The target is the transcriptional antiterminator Rof from Campylobacterales: MDKKYTPVPCAFYDEFEVAAVKGQICEIVYLENDVEKIIKSKIINLQTKDKEEFVILENNQKIRLDFIQLFNGESPKNKKYC

The starting binder is a nanobody (VHH): EVQLVESGGGLVQPGGSLTLSCAASGSSISNYFLAWYRQAPGKKRELVAGISPLGYTGYMDSVKGRFTISRDNAKNSVYLQMNSLRAEDTAVYYCTAELFSLRGTRTREYWGQGTLVTVSS

The two are predicted to dock like this:
Amino acid sequence: MDKKYTPVPCAFYDEFEVAAVKGQICEIVYLENDVEKIIKSKIINLQTKDKEEFVILENNQKIRLDFIQLFNGESPKNKKYC
Amino acid sequence: EVQLVESGGGLVQPGGSLTLSCAASGSSISNYFLAWYRQAPGKKRELVAGISPLGYTGYMDSVKGRFTISRDNAKNSVYLQMNSLRAEDTAVYYCTAELFSLRGTRTREYWGQGTLVTVSS
Repeated sequence: MDKKYTPVPCAFYDEFEVAAVKGQICEIVYLENDVEKIIKSKIINLQTKDKEEFVILENNQKIRLDFIQLFNGESPKNKKYC
Repeated sequence: EVQLVESGGGLVQPGGSLTLSCAASGSSISNYFLAWYRQAPGKKRELVAGISPLGYTGYMDSVKGRFTISRDNAKNSVYLQMNSLRAEDTAVYYCTAELFSLRGTRTREYWGQGTLVTVSS
């Protein structure tokens, strides 16, 4: 099975939530099958399934938050945990 | 608790149009992410279209430009306008409601019983 989900810092999660509520077009750099990919999209939903957290994009793509390397140029490594 | 009832499915020729409706009861859908899923025989269920509480929409690539999801919070309803229908759109269509994104274990999702759409000559 896939890599165990590690919850992202709450400050990082809050950025996704704000962007989704405001309908902001976001630049997301993420890993898919160990290949780095970039997409620009609004976030239409944030889902939690089996304690894993995902963004849902305008093309219905679903990205698990711990695969996101950069969100609008910001790394999760510099974000505070709650 | 939300109960969802779909309607508007039926038999239609290729190139035709249908409007699916989904009436919600039990609670207001105002804070819910609403969606239409479909499942064809022998295939996995797939997200066709979704709409956030604030009206931001998403579509699977194969239906973009042909299908339009909309919501009417005052009527507690969600709709799927399907134009330029193709044989591959044949499926049972399900209306869903999921509480929009609060961090935590909130995965309460509600499903209708489905409405059949058949696209055939």

The site on Rof spans a helical face from Tyr13 to Lys22, a strand from Ile44 to Lys49, and nearby residues including Val8, Glu53, Glu58 and Asn60. Nothing here comes from an experiment: all structures and effects on binding are computed. Numbering is sequential along each chain and follows no antibody scheme. Every change is in the binder, and each variant is compared with its parent, the best design so far.

## Variant 1

What does Gly58→Glu/Ser101→Met do? In CDR2, Gly58 grazes Rof's Ile44, Glu58 and Asn60, while Ser101 in CDR3 rests against Rof's Leu46.

The pair is predicted to be strongly deleterious, with no reliable pose, so the starting design remains the parent. A glutamate may be crowded here and repelled by Rof's Glu58, though the methionine could also contribute.

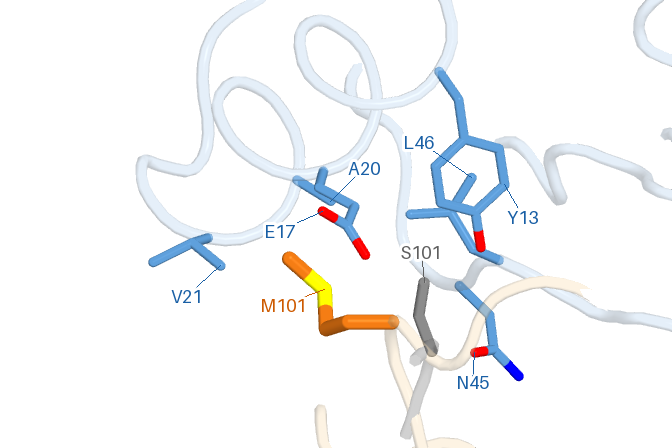
Ser101→Met near Rof's Glu17 and Leu46, with the old side chain gray, the new one orange and target residues blue. Throughout, dashed lines are the polar contacts of just the one model drawn; only those that persist from model to model count as bonds in the text.

## Variant 2

How does Glu98→Asp/Gly104→Ala fare in CDR3? Glu98 lies against Rof's Gln47 and hydrogen-bonds to it; Gly104 has no lasting contact.

This variant ranks far lower, and its placement is uncertain. Aspartate keeps the charge but may be too short to reach Gln47, and alanine could restrict the loop's backbone.

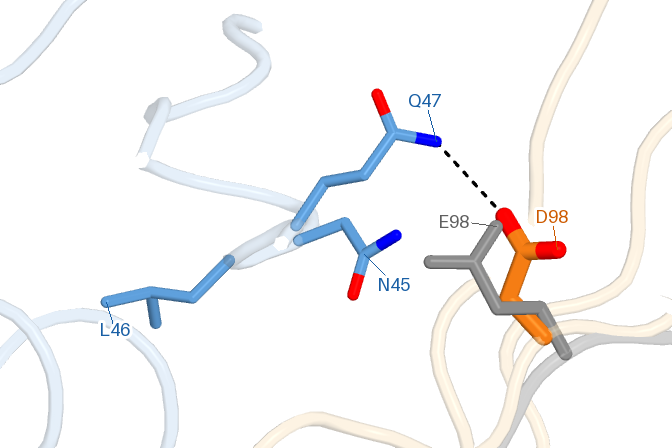
Glu98→Asp beside Rof's Asn45, Leu46 and Gln47.

## Variant 3

What follows from Tyr56→Ser/Glu98→Leu? The CDR2 tyrosine covers Rof's Gly23, and the glutamate bonds to Rof's Gln47.

The predicted effect is strongly negative, leaving no dependable structure. Leucine's side chain cannot hydrogen-bond and serine covers little surface, so either loss could matter.

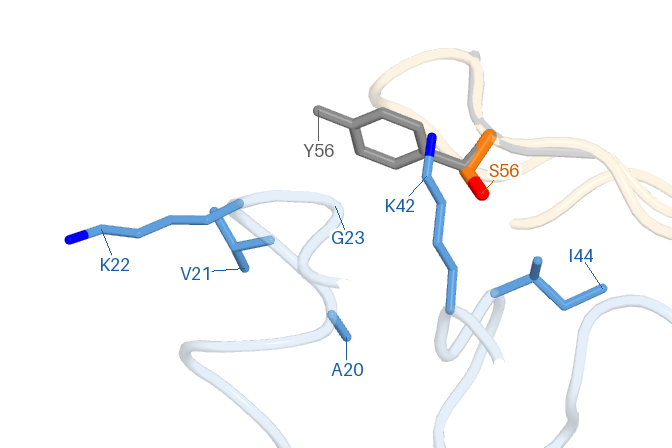
Tyr56→Ser near Rof's Gly23, overlaid on the parent's pose.

## Variant 4

What about Arg103→Met/Gly104→Asp? On Rof, the CDR3 arginine forms a salt bridge with Glu53, bonds to the Val8 backbone and leans on Tyr13. The glycine has no steady partner.

The changes are predicted to diminish binding greatly, and no clear pose emerges. Methionine can replace neither polar interaction, and the added acid probably suits the surroundings of Glu53 poorly.

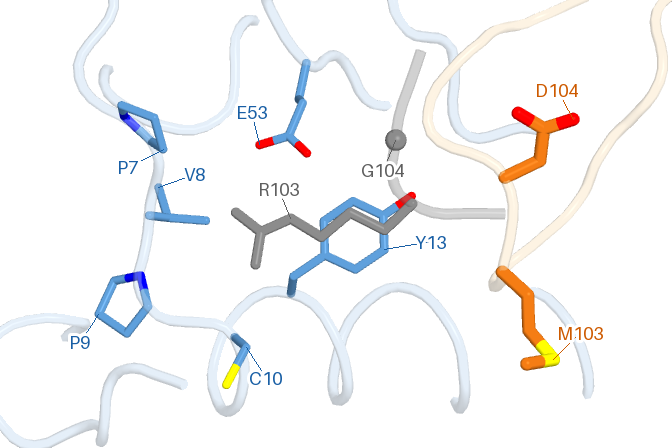
Arg103→Met/Gly104→Asp near Rof's Val8, Tyr13 and Glu53, overlaid on the parent's pose.

## Variant 5

Where does Tyr56→Arg/Gly58→Ser rank? Tyr56 sits on Rof's Gly23, and Gly58 skims Rof's Ile44, Glu58 and Asn60.

It ranks lower, without a trustworthy pose. One possibility is that arginine brings positive charge too near Rof's Lys22 and Lys42.

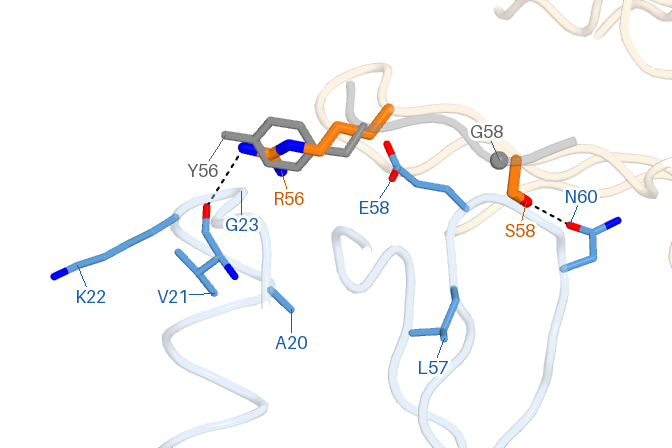
Tyr56→Arg/Gly58→Ser with Rof's Lys22, Gly23, Glu58 and Asn60.

## Variant 6

What happens with Ser52→Met/Thr107→Asp? Ser52 in CDR2 only brushes Rof's Ile44, as Thr107 in CDR3 does Rof's Thr48.

The combination is predicted to be severely damaging, and the binder cannot be placed confidently. Such light contacts hardly explain this, although added bulk or charge may fit badly against the strand.

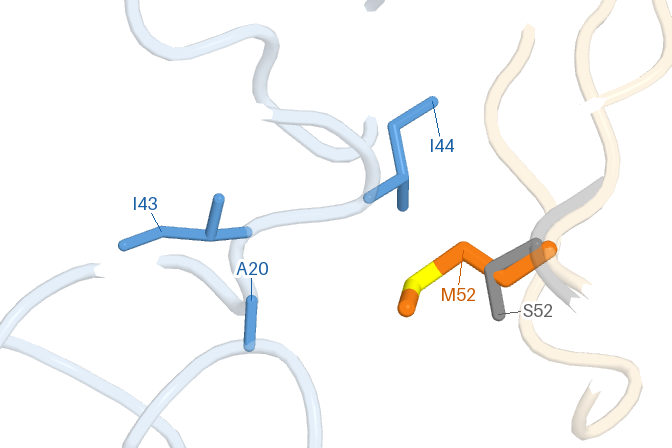
Ser52→Met near Rof's Ala20, Ile43 and Ile44.

## Variant 7

How does CDR3 respond to Phe100→Tyr/Gly104→Glu? Phe100 lies against Rof's Asn45, while Gly104 holds no regular contact.

The predicted effect is negative, and the pose is unresolved. The new hydroxyl may be costly to bury, or the loop may need glycine's flexibility.

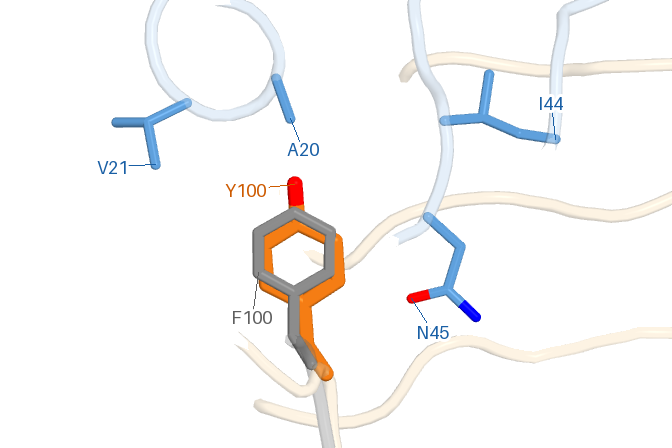
Phe100→Tyr among Rof's Ala20, Val21, Ile44 and Asn45.

## Variant 8

What comes of Tyr56→Ile/Gly58→Ser? These replace the ring over Rof's Gly23 and the glycine beside Rof's Ile44, Glu58 and Asn60.

The pair is predicted to be neutral, so the parent stays. Isoleucine meets Rof's Lys42 and Ile44, while serine touches Ile44 and Glu58 and hydrogen-bonds to Asn60. Variant 5 has the same serine, so in this setting the predictions prefer isoleucine to arginine at position 56, perhaps for its nonpolar fit against Ile44.

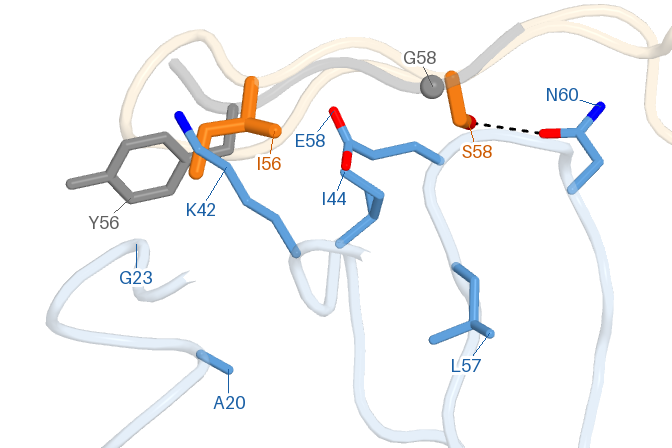
Tyr56→Ile/Gly58→Ser with Rof's Lys42, Ile44, Glu58 and Asn60.

## Variant 9

What is the effect of Phe33→Thr/Thr107→His? Phe33 in CDR1 covers Rof's Ile44 and Asn45, and Thr107 just reaches Rof's Thr48.

The variant ranks much lower and has no convincing pose. Threonine probably cannot cover the strand as the ring does, though the bulkier histidine may share the blame.

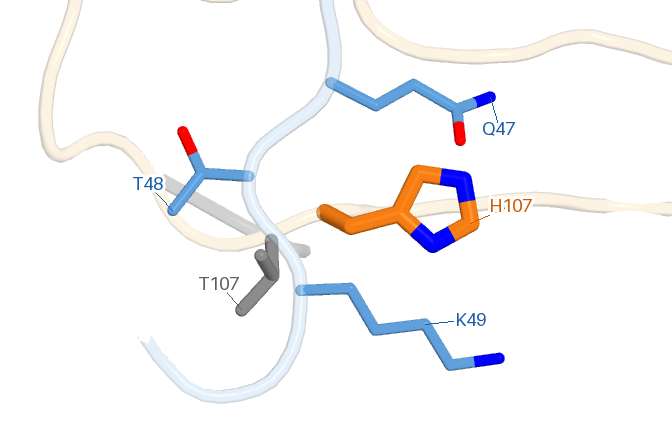
Thr107→His beside Rof's Gln47, Thr48 and Lys49.

## Variant 10

How does Leu54→Gln/Ser101→Ile compare? Leu54 in CDR2 contacts Rof's Val21, and Ser101 contacts Rof's Leu46.

The pair is predicted to boost binding greatly, and this variant becomes the parent. Isoleucine spans Rof's Glu17 and Leu46, while glutamine only grazes Ala20 and Val21. The binder's Tyr56 gains a hydrogen bond to Rof's Lys22 backbone, and its Phe100 reaches Rof's Ala20. Closer seating against the helix may explain the gain, but neither change can be credited alone.

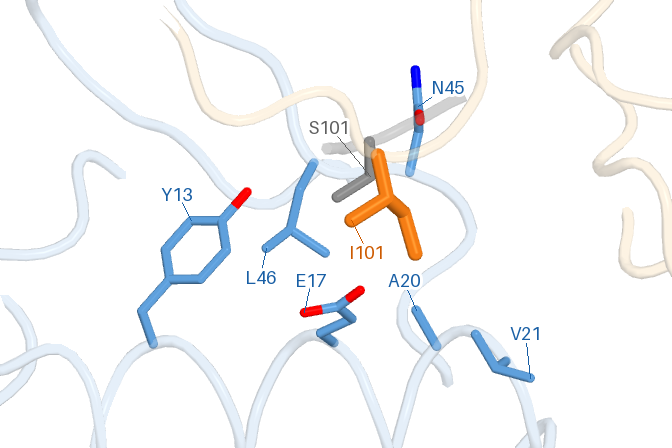
Ser101→Ile near Rof's Glu17 and Leu46.

## Variant 11

What does Ser52→Asn/Ile101→Ser bring? Ser52 lightly touches Rof's Ile44, and Ile101 rests on Rof's Glu17 and Leu46.

The changes are predicted to be beneficial, and both carry forward. Asn52 hydrogen-bonds to Rof's Ile44 backbone. Ser101 bonds to Rof's Glu17 and, through its own backbone, to Asn45. The binder's Tyr56 and Phe100 add contacts with Rof's Lys42 and Val21, respectively. Asparagine's longer reach plausibly helps secure the strand, and isoleucine at 101 is dispensable in this setting.

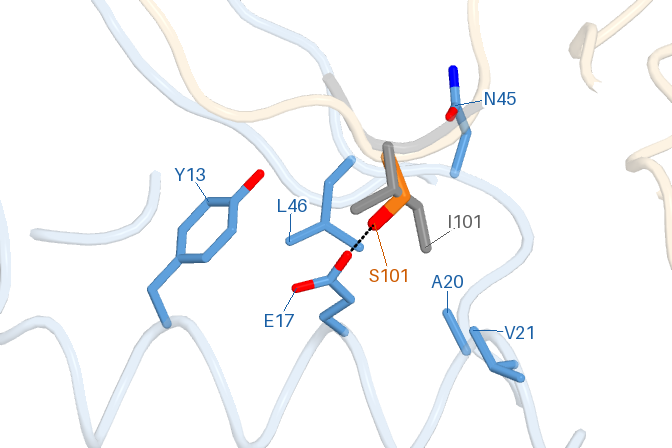
Ile101→Ser near Rof's Glu17, Asn45 and Leu46.

## Variant 12

What about Leu102→Gly/Arg106→Asp in CDR3? Leu102 skims Rof's Tyr13 and Thr48; Arg106 has no stable partner.

This variant ranks higher and becomes the parent. Gly102 makes no steady contact, but Asp106 settles against Rof's Thr48 and Lys49 and bonds to the backbone of Asp50 and Lys51, despite Asp50's like charge. The binder's Thr107 now pairs backbone to backbone with Thr48. Its Phe100 moves from Rof's Val21 and Asn45 to Tyr13, and its Ser101 loses the Glu17 bond. A carboxylate suits backbone NH groups, and glycine may let the loop adjust.

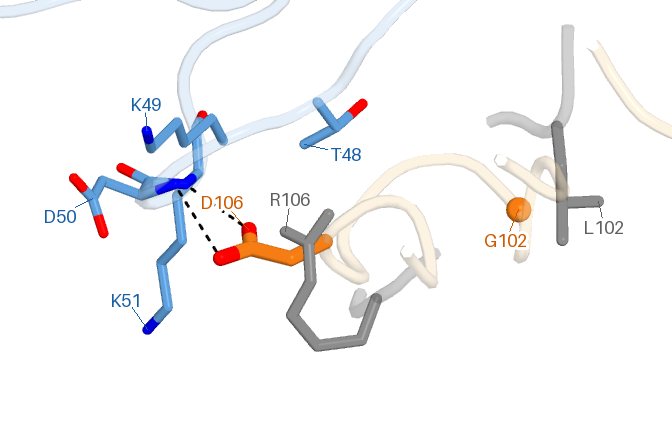
Leu102→Gly/Arg106→Asp with Rof's Thr48 through Lys51.

## Variant 13

How does Tyr56→Val/Gly58→Leu fare? Tyr56 now spans Rof's Lys22, Gly23 and Lys42, and Gly58 still brushes Rof's Ile44, Glu58 and Asn60.

The predicted effect is strongly negative. Valine keeps only Gly23, leucine meets Ile44, and the binder shifts. Its Thr107 gains contact with Rof's Gln47, but framework residues Leu47 and Val48 lose their backbone bonds to Rof's Asn60, and Asn52 loses its bond to Ile44. Bulk at position 58 may wedge the surfaces apart.

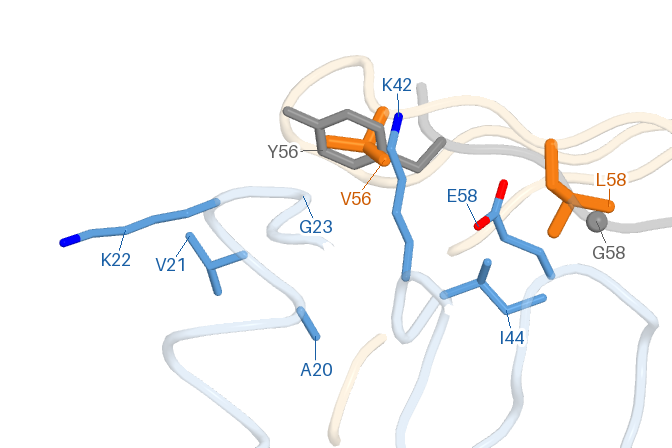
Tyr56→Val/Gly58→Leu with Rof's Gly23, Lys42 and Ile44.

## Variant 14

What follows from Tyr59→Phe/Asp106→Ile? The backbone of Tyr59 in CDR2 bonds to Rof's Glu58 and Asn60, while Asp106 engages Rof's Thr48 through Lys51.

Together they are predicted to diminish binding. Phe59 keeps only the Glu58 bond, Ile106 finds no lasting contact, and Thr107 loses its backbone pairing. Phe100 leaves Rof's Tyr13 for Ala20 and Asn45, and Ser101 regains Rof's Glu17. Losing aspartate's hydrogen bonds seems the likelier cause.

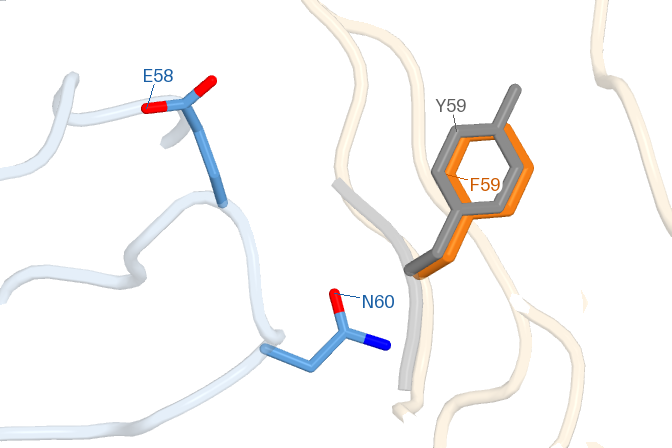
Tyr59→Phe beside Rof's Glu58 and Asn60.

## Variant 15

Where does Gly50→Asn/Asp106→Leu rank? Gly50 in CDR2 grazes Rof's Ile44, and Asp106 bonds to Rof's backbone at Asp50 and Lys51.

It ranks far lower, with no reliable placement. Asparagine may crowd Ile44, while leucine's side chain cannot accept the bonds that aspartate does.

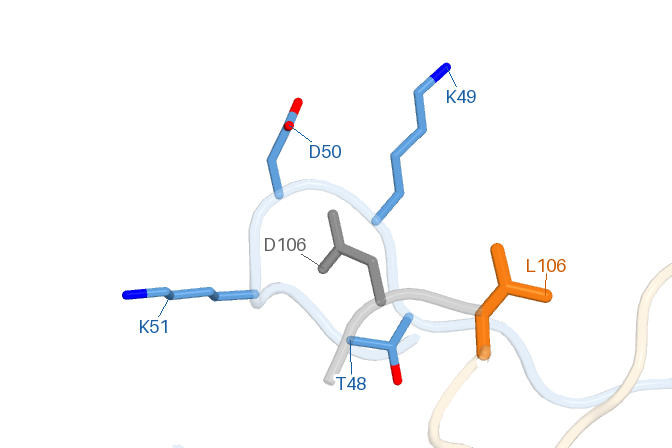
Asp106→Leu near Rof's Thr48 through Lys51, overlaid on the parent's pose.

## Variant 16

What happens when Gln54→Leu/Asp106→Arg restores two starting residues? Gln54 now rests on Rof's Val21, and Asp106 sits along Rof's Thr48 through Lys51.

The reversal is predicted to be highly deleterious. Leu54 still touches Val21, but Arg106 has no steady partner. The binder's Thr107 loses its backbone pairing, and Tyr56 and Phe100 leave Rof's Lys22 and Tyr13, respectively. New contacts from Phe100 to Rof's Asn45 and Gly102 to Rof's Glu17 apparently fail to compensate. Arginine probably suits the backbone NH groups and nearby lysines poorly, though position 54 may also matter.

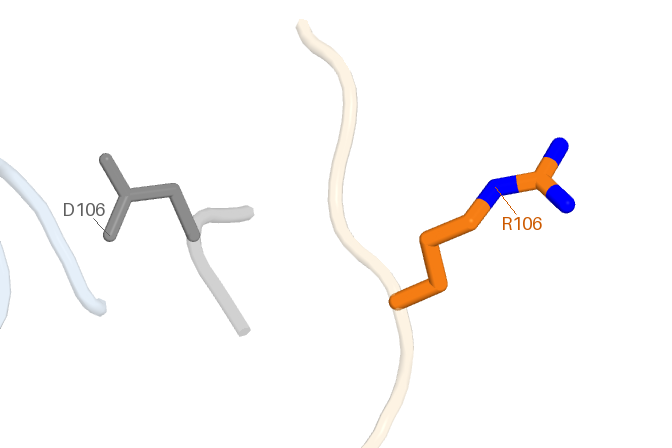
Asp106→Arg, with the parent overlaid on the new pose and no Rof residue close enough to draw.

## Variant 17

What does Gly58→Arg/Arg103→Ile do? Gly58 lies lightly against Rof's Ile44, Glu58 and Asn60, and Arg103 engages Rof's Val8, Tyr13 and Glu53.

The pair is predicted to be very damaging, and the pose is uncertain. Crowding at 58 and removal of the salt bridge at 103 are both plausible causes.

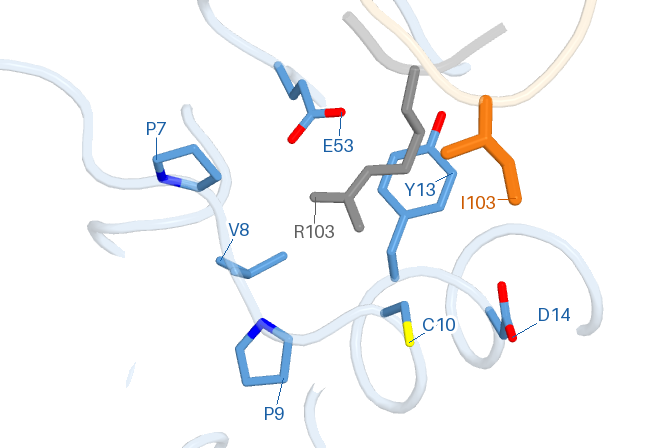
Arg103→Ile near Rof's Val8, Tyr13 and Glu53, overlaid on the parent's pose.

## Variant 18

How does Arg103→Phe/Thr107→Tyr compare? Arg103 links Rof's Val8, Tyr13 and Glu53, while Thr107 bonds to Rof's Thr48 backbone through both its own backbone and its hydroxyl.

The variant ranks much lower. Phe103 touches Rof's Asp14 instead, Tyr107 meets Thr48 without those bonds, and the binder's Asp106 no longer rests on Thr48 and Lys49. Aromatic bulk seems a poor substitute for these directional polar contacts.

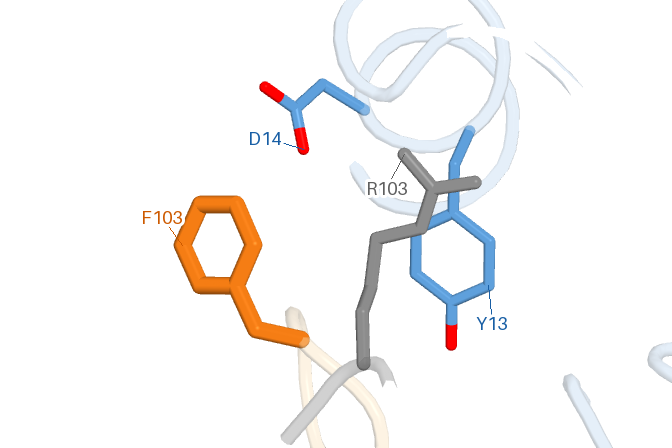
Arg103→Phe near Rof's Tyr13 and Asp14, with the parent overlaid on the new pose.

## What does Rof want from a binder?

The best design is variant 12, which ranks far higher than the start and has a confidently predicted interface. It carries Ser52→Asn/Leu54→Gln/Leu102→Gly/Arg106→Asp: EVQLVESGGGLVQPGGSLTLSCAASGSSISNYFLAWYRQAPGKKRELVAGINPQGYTGYMDSVKGRFTISRDNAKNSVYLQMNSLRAEDTAVYYCTAELFSGRGTDTREYWGQGTLVTVSS

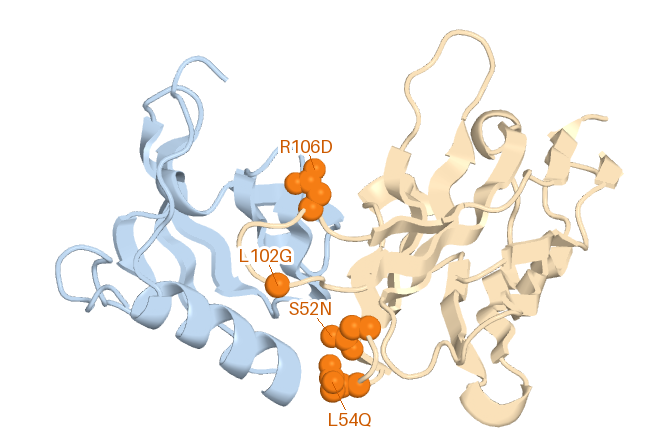
The final complex, with Rof pale blue, the binder pale orange and side chains that differ from the start as orange spheres.

The predictions favor polar side chains that reach Rof's backbone: Asn52 to Ile44, Thr107 to Thr48, Asp106 to Asp50 and Lys51, and Arg103 to Val8. Arg103 also pairs with Rof's Glu53, and the binder's Glu98 bonds to Rof's Asn45 and Gln47.

They also favor broad nonpolar contacts, with Phe33 on Rof's Ile44 and Asn45, Phe100 on Rof's Tyr13, and Tyr56 across Rof's Lys22, Gly23 and Lys42. Isoleucine at 56 is tolerated alongside Ser58 in the starting design. Small residues at binder positions 50 and 58 appear to leave room for the backbone of Leu47, Val48 and Tyr59 to reach Rof's Asn60.

The predictions argue against bulk at 50 or 58, replacing Gly104, and giving up the charged side chains at 98, 103 and 106. Because the changes come in pairs, most of these single-position preferences remain inferences.